User: I have an antibody Fv designed against the plant proteinase inhibitor I13.

Target: MFFNKQARMSTDCQGKSSWPELVGARGEAAATRIEEENPRVDAIVVVEGRDSVITDFRCDRVWVWVNSNGVVVRRPFIG

Starting design: VH: QVQLVQSGAEVKKPGASVKVSCKAFGYNFTRHKIHWVRQAPGQGLEWVGWIKPRNGYPNYAQKFQGRVTMTRDTSISTAYMELSRLRSDDTAVYYCARPLRIDSALDIWGQGTMVTVSS VL: DIQMTQSPSSVSASVGDRVTIACRASESISSKVNWYQQRPGKAPQLLIYAAYILESGVPSRFSGSGSGTDFTLTINSLQPEDFATYYCQQDSFFTYTFGGGTKLEIK

This is the structural model for those sequences.
Amino acid sequence: MFFNKQARMSTDCQGKSSWPELVGARGEAAATRIEEENPRVDAIVVVEGRDSVITDFRCDRVWVWVNSNGVVVRRPFIG
Amino acid sequence: QVQLVQSGAEVKKPGASVKVSCKAFGYNFTRHKIHWVRQAPGQGLEWVGWIKPRNGYPNYAQKFQGRVTMTRDTSISTAYMELSRLRSDDTAVYYCARPLRIDSALDIWGQGTMVTVSS
Amino acid sequence: DIQMTQSPSSVSASVGDRVTIACRASESISSKVNWYQQRPGKAPQLLIYAAYILESGVPSRFSGSGSGTDFTLTINSLQPEDFATYYCQQDSFFTYTFGGGTKLEIK
């Protein structure tokens, strides 16, 4: 069950799936770039140490983790 | 105040099309998907699809693929759902709804638009 | 598509009662279930998302539980405004389906 569910979810994740090149960019610019490069996803800027997120997996979501200065500090990827 | 306001009731004949509008107020229209959900009289809720207002990218329930078109006009913060080749079992209240930003649960709903399809 | 089977289809209860409504998914969906309340003539309102998180402004007498395939909505100490129809909904990435609804009626 879990194995089949994860395989289906992985199969459904279409398009570019990670943006390691955006570490160090401004968070809002990174989010805009992510959605331009994969229009299927919502790129959501979240502040490390301040915000909490739901830890489920989704093919239509990219968390854009920024520091207190709004700079991307983790590699953005679909999840 | 965040709200979604829909166009008025429609009466259509079988074979026609209907286009329902949903205008958003009080939030950044391009930051949230818009979902469409319908409810036939005395029946449950049925998901029709969603659209991303920022880029116009839609996702339709399989049942409606080929008959539904979702569009939007970002200059007036308005989403549209058009359903073609109407038949009597398309008679329903059609809702637009906005999901939470960090989840897909539908937190803001329009008032609904009654579409009646009758001979 | 994932089917959501909701039970019971209706229940009669009195003010002050505790009511439990069940929803079963046709395959495991983790905790990706939302619950809505719909009063007659009104649009649905979100009560609970992610199986157990109360939406802002929802009274604490509402609670949700479950994971995998079996989910419940519990209403403790029913109030007059709670007589409505309740829907579960799965929101996994590629499908969105509602349960058939449970009408909660005054006894």
């Amino acid at each position: 069950m879990f194995f089949n569910k994860q395989a289906r979810m992985s199969t459904d994740c279409q398009g570019k799936s990670s943006w390691p090149e955006l570490v160090g960019a401004r968070g809002e610019a990174a989010a805009t770039r992510i959605e331009e490069e994969n229009p299927r996803v919502d790129a959501i800027v979240v502040v490390e140490g301040r915000d909490s997120v739901i830890t489920d997996f989704r093919c239509d979501r990219v968390w854009v983790w920024v520091n207190s200065n709004g700079v991307v500090v983790r590699r953005p990827f679909i999840g | 105040q965040v709200q979604l306001v829909q166009s008025g009731a429609e009466v259509k004949k079988p074979g026609a099309s209907v286009k329902v509008s949903c205008k958003a107020f009080g939030y950044n229209f391009t930051r949230h998907k818009i979902h469409w959900v319908r409810q036939a009289p005395g029946q449950g809720l049925e998901w029709v699809g969603w659209i991303k207002p920022r880029n116009g990218y839609p996702n339709y329930a399989q049942k409606f693929q080929g008959r539904v078109t979702m569009t939007r006009d970002t200059s007036i913060s308005t989403a549209y759902m058009e359903l073609s080749r109407l038949r009597s079992d398309d008679t329903a209240v059609y809702y637009c709804a906005r999901p939470l930003r960090i989840d897909s649960a539908l937190d803001i709903w329009g008032q609904g638009t009654m579409v009646t399809v009758s001979s | 598509d994932i089917q959501m089977t909701q039970s019971p289809s209706s229940v009669s209860a009195s003010v002050g009662d505790r009511v439990t409504i069940a929803c079963r998914a046709s395959e495991s969906i983790s905790s990706k279930v939302n619950w809505y309340q719909q009063r007659p003539g009104k649009a649905p309102q979100l009560l609970i998302y992610a199986a157990y998180i109360l939406e802002s402004g929802v009274p604490s007498r509402f609670s949700g539980s479950g994971s995998g395939t079996d989910f419940t909505l519990t209403i403790n100490s029913l109030q007059p405004e709670d007589f409505a129809t309740y829907y579960c909904q799965q929101d996994s990435f590629f499908t969105y389906t509602f349960g058939g609804g449970t009408k909660l009626e005054i006894k």

How does it sit on the target?

Expert: The structures and binding outcomes here all come from computational prediction, not measurement. Numbering is sequential along each chain, with binder residues marked VH or VL.

VH presents basic side chains to an acidic surface. VH R31 pairs with target E28, VH K33 with target D42 and D60, VH K52 with target E35 and D42, and VH R54 with target E35. In CDR-H3, VH I102 rests on target W63. VL meets a target loop, where VL D91 forms a salt bridge with target R58. This design is the first template.

User: Do VH K52W and VH R101V strengthen how the binder holds onto the target?

Expert: No, predicted binding gets far weaker, so the template stays. VH K52 has two salt bridges and hydrogen bonds to the backbone of target P39 and V41, while VH R101 lies against target I44. The variant cannot be placed reliably, so its contacts are unknown. Losing the lysine's polar network is a plausible cause, though the edits are not separated.

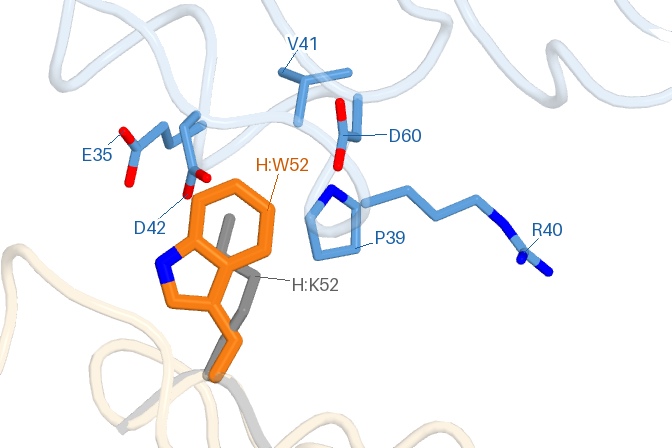
VH K52W overlaid on the earlier pose near target E35 and D42, with the old side chain gray, the new one orange and target residues blue. In every panel, a dashed line is a polar contact in that particular model; the text goes by what most predictions agree on, which may be fewer bonds.

User: Would a variant with VL S28E and VL K32I be preferred over the template?

Expert: No, neither is predicted to bind better, and the template stays. VL position 32 trades a hydrogen bond to the backbone of target F57 for packing against target D56, while VL E28 only grazes target K5. Elsewhere, VH R31 loses its salt bridge and VH K33 nears the like charge of target R58. The new packing may offset these costs.

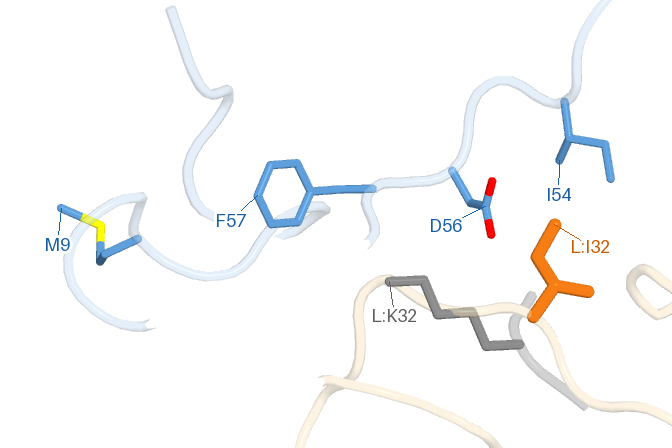
VL K32I with target I54, D56 and F57.

User: Does the VH N55L variant bind more tightly than the template?

Expert: Yes, it is predicted to, and it becomes the template. The CDR-H2 asparagine hardly reaches target P39, whereas leucine lies against target E35 and E36 in the helix. Glutamates have nonpolar stems, which probably suit leucine. VH R54 and VH R101 also gain salt bridges to target E28 and D51 respectively, although VH K33 loses its bridge to target D60.

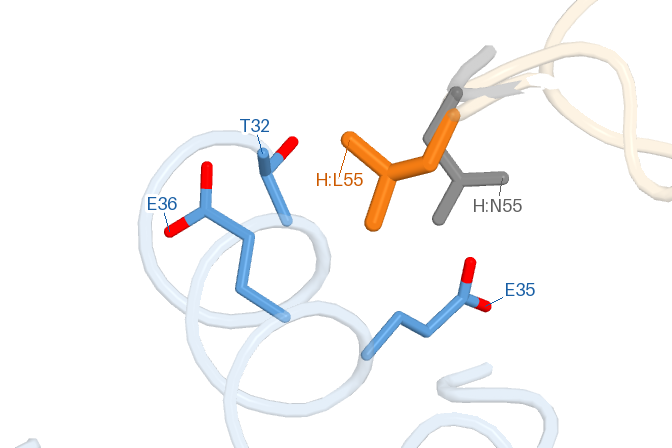
VH N55L with target T32, E35 and E36, the old binder overlaid on the new pose.

User: Would VH N28T strengthen the binder's grip?

Expert: No, modelled binding stays roughly where it was. Neither side chain makes a lasting target contact from this CDR-H1 position, which likely explains the indifference. The edit is not kept.

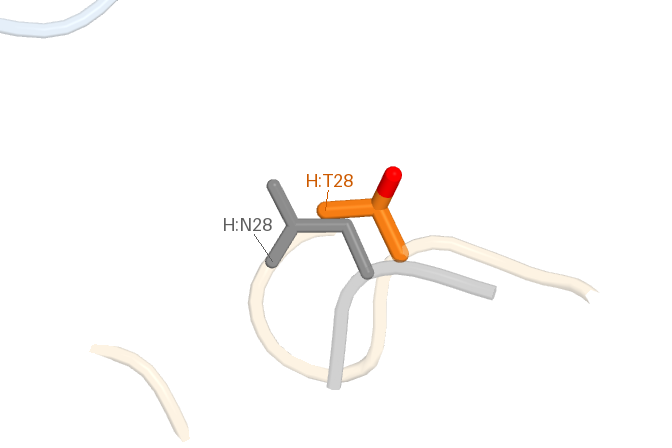
VH N28T, with no target residue near enough to draw.

User: Is binding increased, decreased or unchanged by VH I102Q with VL S92D?

Expert: Increased, in the prediction, and both edits join the template. VH I102 simply leans on target W63. Glutamine keeps that contact, adds target V53 and hydrogen bonds to the backbone of target S52 and I54, while its own backbone bonds to target R61. VL position 92 loses a faint contact with target R58. An amide satisfying the loop's backbone looks like the main gain, but this step does not isolate it.

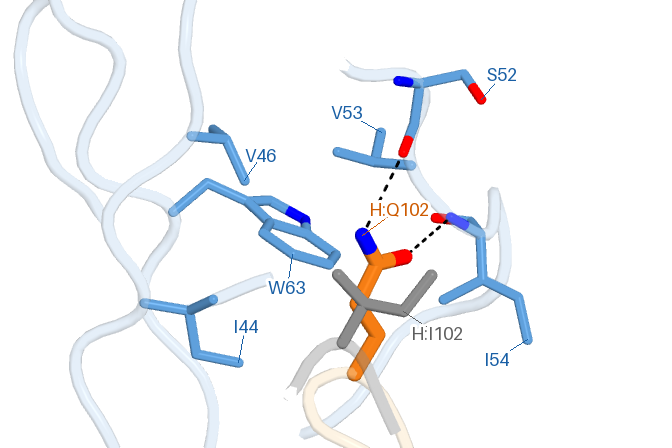
VH I102Q with target S52, V53, I54 and W63.

User: Does VH R31Y with VL K32E help or hurt?

Expert: Neither, as computed, so the template stays. At VH position 31, the salt bridge to target E28 becomes a hydrogen bond. VL position 32 loses its bond to the backbone of target F57 and finds no steady partner. Neither original interaction appears essential.

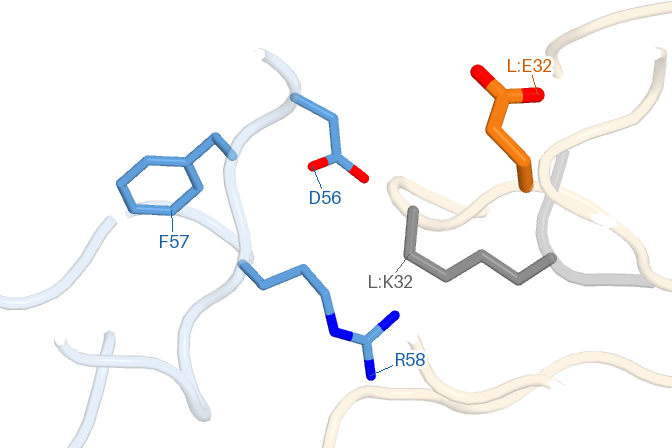
VL K32E with target D56, F57 and R58.

User: Do VH R101M and VH Q102I strengthen the hold on the target?

Expert: No, predicted binding gets weaker, and both are dropped. Methionine still touches target I44 but lacks the arginine's bond to the backbone of target V45. Isoleucine retains target W63 but none of the glutamine's hydrogen bonds. VH D103 also loses a salt bridge to target R58. Packing alone seems a poor substitute for these polar contacts.

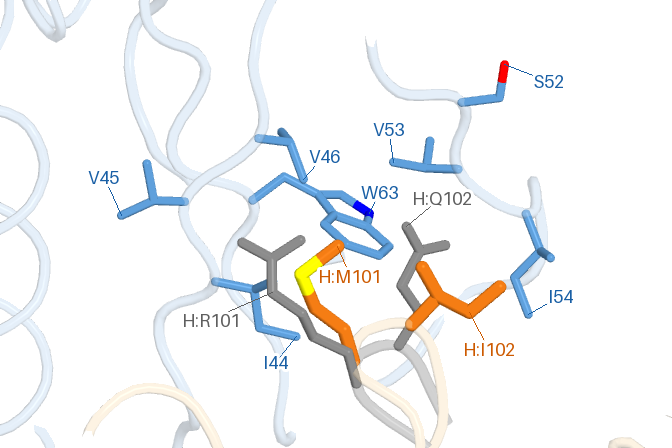
VH Q102I and VH R101M with target I44, V45, S52, I54 and W63.

User: Would VH Q102P with VL F93D be preferred for engaging the target?

Expert: No, the template is predicted to bind better and is retained. Proline, which cannot donate hydrogen bonds, replaces the glutamine's network with a contact to target I44. VL F93 covers target R58, C59 and D60, whereas aspartate makes no stable contact. VH K52 also loses its bridge to target D42. Either edit could be responsible.

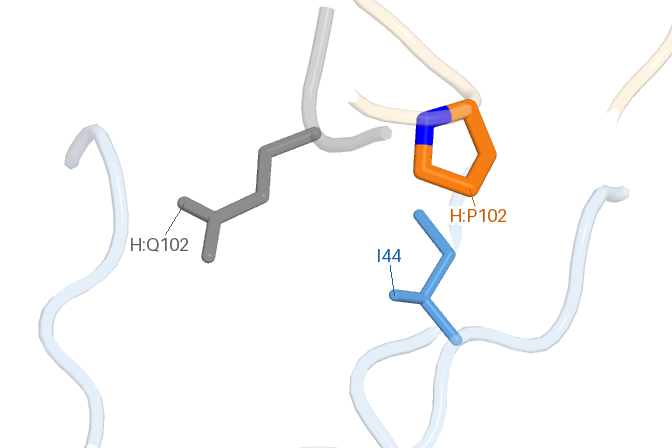
VH Q102P with target I44, the old binder overlaid on the new pose.

User: Does a variant with VH Q102Y and VL S28Q bind more tightly?

Expert: No, modelled binding is weaker, so neither is kept. Tyrosine sits against target I44 and W63 and preserves the backbone bond to target R61, but the bonds to target S52 and I54 disappear, as does the bridge from VH K52 to target D42. VL position 28 has no steady contact either way, making the tyrosine the likelier cause.

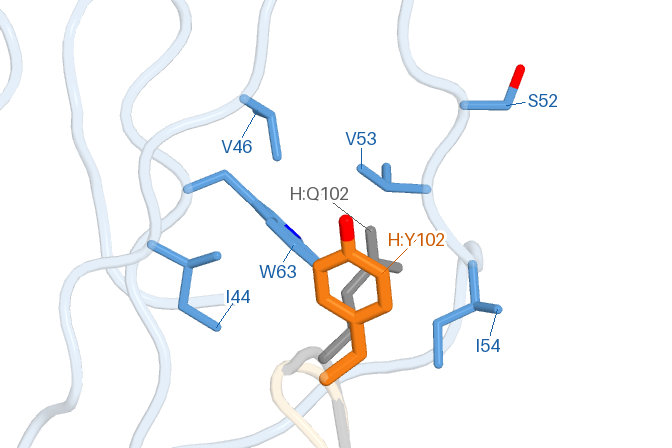
VH Q102Y with target I44, S52, I54 and W63.

User: Would VH R31H and VH D103R strengthen the grip?

Expert: No, expected binding stays about level, and the template stands. VH D103 pairs with target R58 but lies near the like charge of target D56. Arginine pairs with target D56 and touches target I54, yet approaches target R61, apparently exchanging one repulsion for another. Histidine reduces the salt bridge with target E28 to a glancing contact.

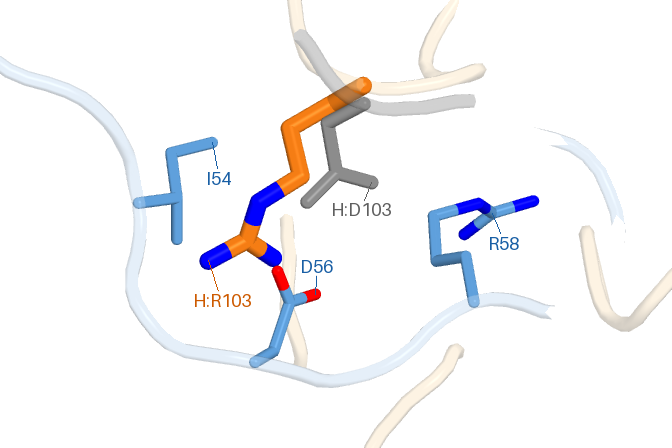
VH D103R with target I54, D56 and R58.

User: How would you classify the effect of VH Y57F on binding?

Expert: Unchanged in the prediction, and it is not carried forward. Both rings rest on target P39, so the hydroxyl seems dispensable. VH R54 loses a hydrogen bond to the backbone of target A43 at no evident cost.

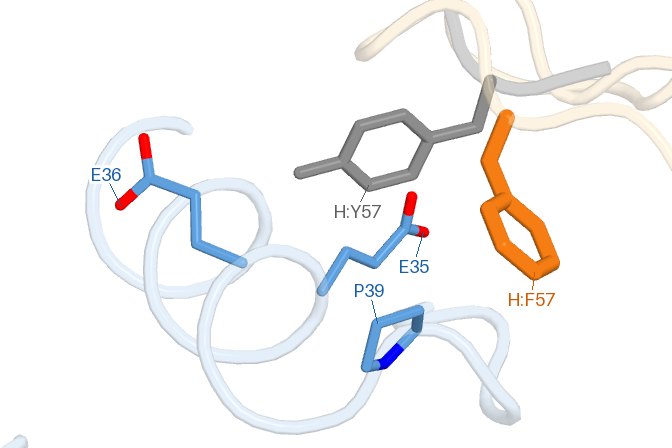
VH Y57F with target E35, E36 and P39.

User: Does VH Y57F together with VH Q102V help or hurt?

Expert: It hurts predicted binding greatly, and the template stays. Since VH Y57F alone is neutral and still meets target P39, the evidence points to valine. It touches target W63 but makes none of the glutamine's hydrogen bonds, and is probably too short and nonpolar for this site. VH R54 also loses packing with target E35 and its bond to target A43.

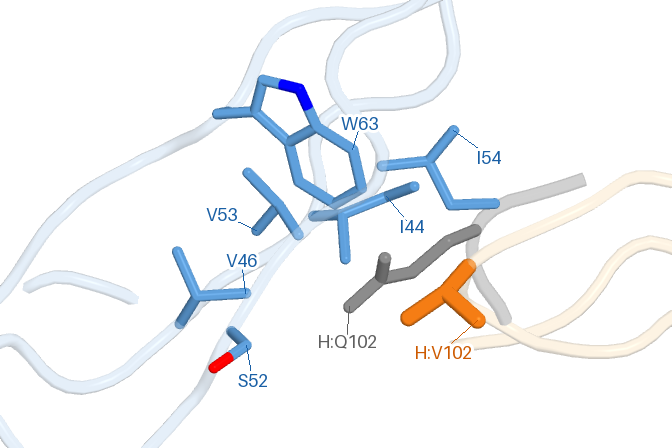
VH Q102V with target S52, V53, I54 and W63.

User: Does the VH R54N variant bind more tightly than the template?

Expert: No, computed binding is essentially unchanged, so arginine remains. It bridges to target E28 and E35, lies along the helix and bonds to the backbone of target A43. Asparagine offers just a hydrogen bond to target E35, while VL I53 picks up target I54. The contacts do not explain why so much is lost so cheaply.

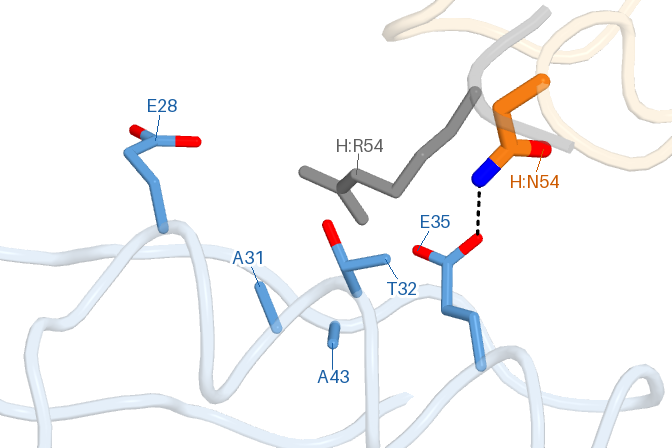
VH R54N with target E28, A31, T32, E35 and A43.

User: Would VL E27Q and VL F93N strengthen how the binder grips?

Expert: No, predicted binding stays roughly where it was, and neither is adopted. VL position 27 has no lasting contact in either form. Asparagine gives up the ring's packing against target R58, C59 and D60 and merely brushes target M9. The ring thus seems optional, which suggests that the earlier loss with VH Q102P and VL F93D owes more to proline or the added charge.

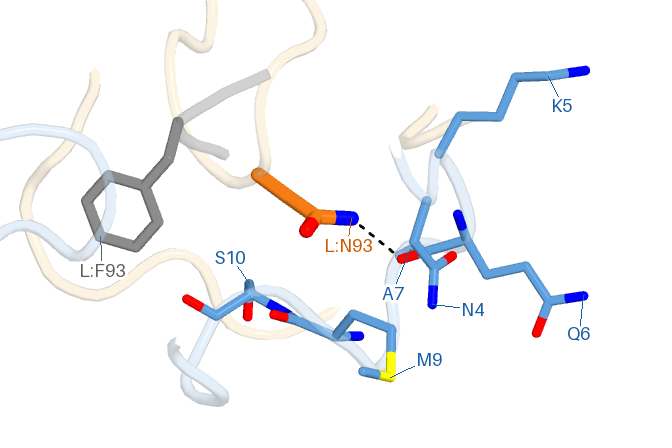
VL F93N with target A7, M9 and S10, the old binder overlaid on the new pose.

User: Is binding increased, decreased or unchanged with VH D103T and VL F94Y?

Expert: Increased, as modelled, and both enter the template. VL F94 leans on target R40. Tyrosine keeps that, adds packing with target Q14 and C59, and hydrogen bonds to the backbone of target Q14. Threonine gives up the bridge to target R58 but removes the like charge beside target D56. VH S104 gains a bond to target D60, while VH R54 loses helix contacts. Both the tyrosine hydroxyl and the relief of repulsion may contribute.

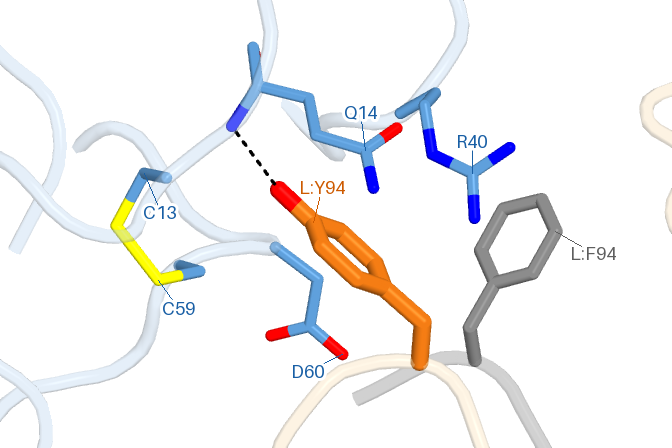
VL F94Y with target Q14, R40 and C59.

User: Does VH Q102K with VL D91W help or hurt?

Expert: It hurts, with a large predicted loss, so both are discarded. Lysine pairs with target D51 in place of the glutamine's whole network. Tryptophan keeps a backbone bond to target R58 and lies against it, but loses the aspartate's salt bridge. VH S104 also loses its bonds to target R58 and D60. Disturbing two polar sites at once may explain the size of the drop.

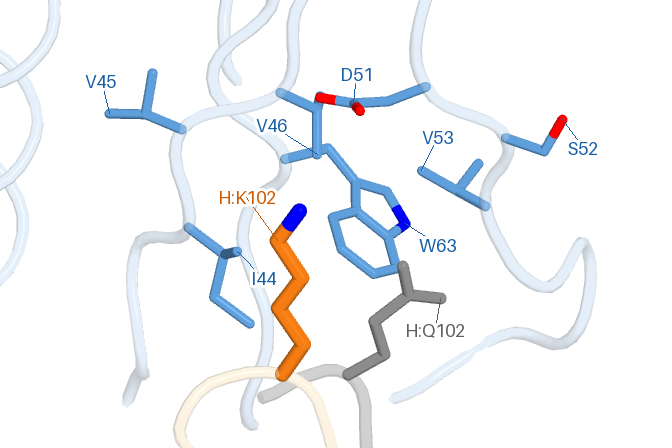
VH Q102K with target D51, S52, V53 and W63.

User: Which design comes out best overall?

Expert: The template carrying VH N55L, I102Q and D103T with VL S92D and F94Y. It is predicted to bind far better than the start, with moderate confidence in its modelled interface.

Final design: VH: QVQLVQSGAEVKKPGASVKVSCKAFGYNFTRHKIHWVRQAPGQGLEWVGWIKPRLGYPNYAQKFQGRVTMTRDTSISTAYMELSRLRSDDTAVYYCARPLRQTSALDIWGQGTMVTVSS VL: DIQMTQSPSSVSASVGDRVTIACRASESISSKVNWYQQRPGKAPQLLIYAAYILESGVPSRFSGSGSGTDFTLTINSLQPEDFATYYCQQDDFYTYTFGGGTKLEIK

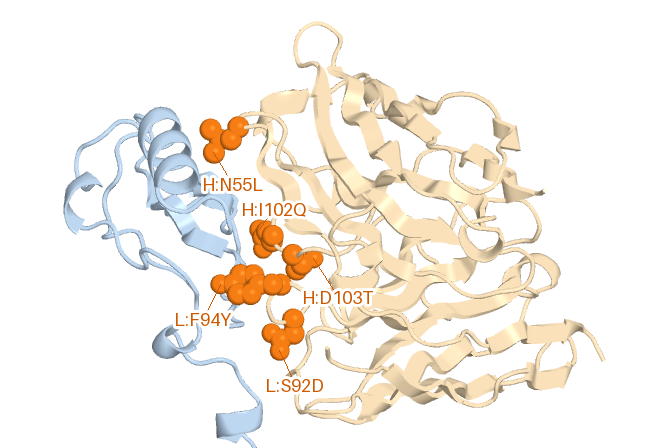
The whole final complex, with the target pale blue, the binder pale orange and side chains that differ from the start as orange spheres.

User: What does this target want from a binder?

Expert: The predictions favor side chains that combine packing with hydrogen bonds to the target's loop backbone. The clearest is glutamine at VH 102, reaching target S52 and I54 beside target W63. Every variant replacing it fares worse, although each carries a second edit. Leucine at VH 55, against the target helix, is the only gain traced to a single edit. Tyrosine at VL 94 and neutral threonine at VH 103 are favored as a pair.

They also favor keeping lysine at VH 52 against target E35 and D42, and aspartate at VL 91 against target R58. Variants with tryptophan at either position do far worse, again alongside other edits, so those swaps are best avoided, as are nonpolar, aromatic or basic replacements at VH 102. The changes tried at VH 28, 31, 54 and 57 and VL 27, 28 and 32 show no sign of improving predicted binding, even though several of those positions touch the target.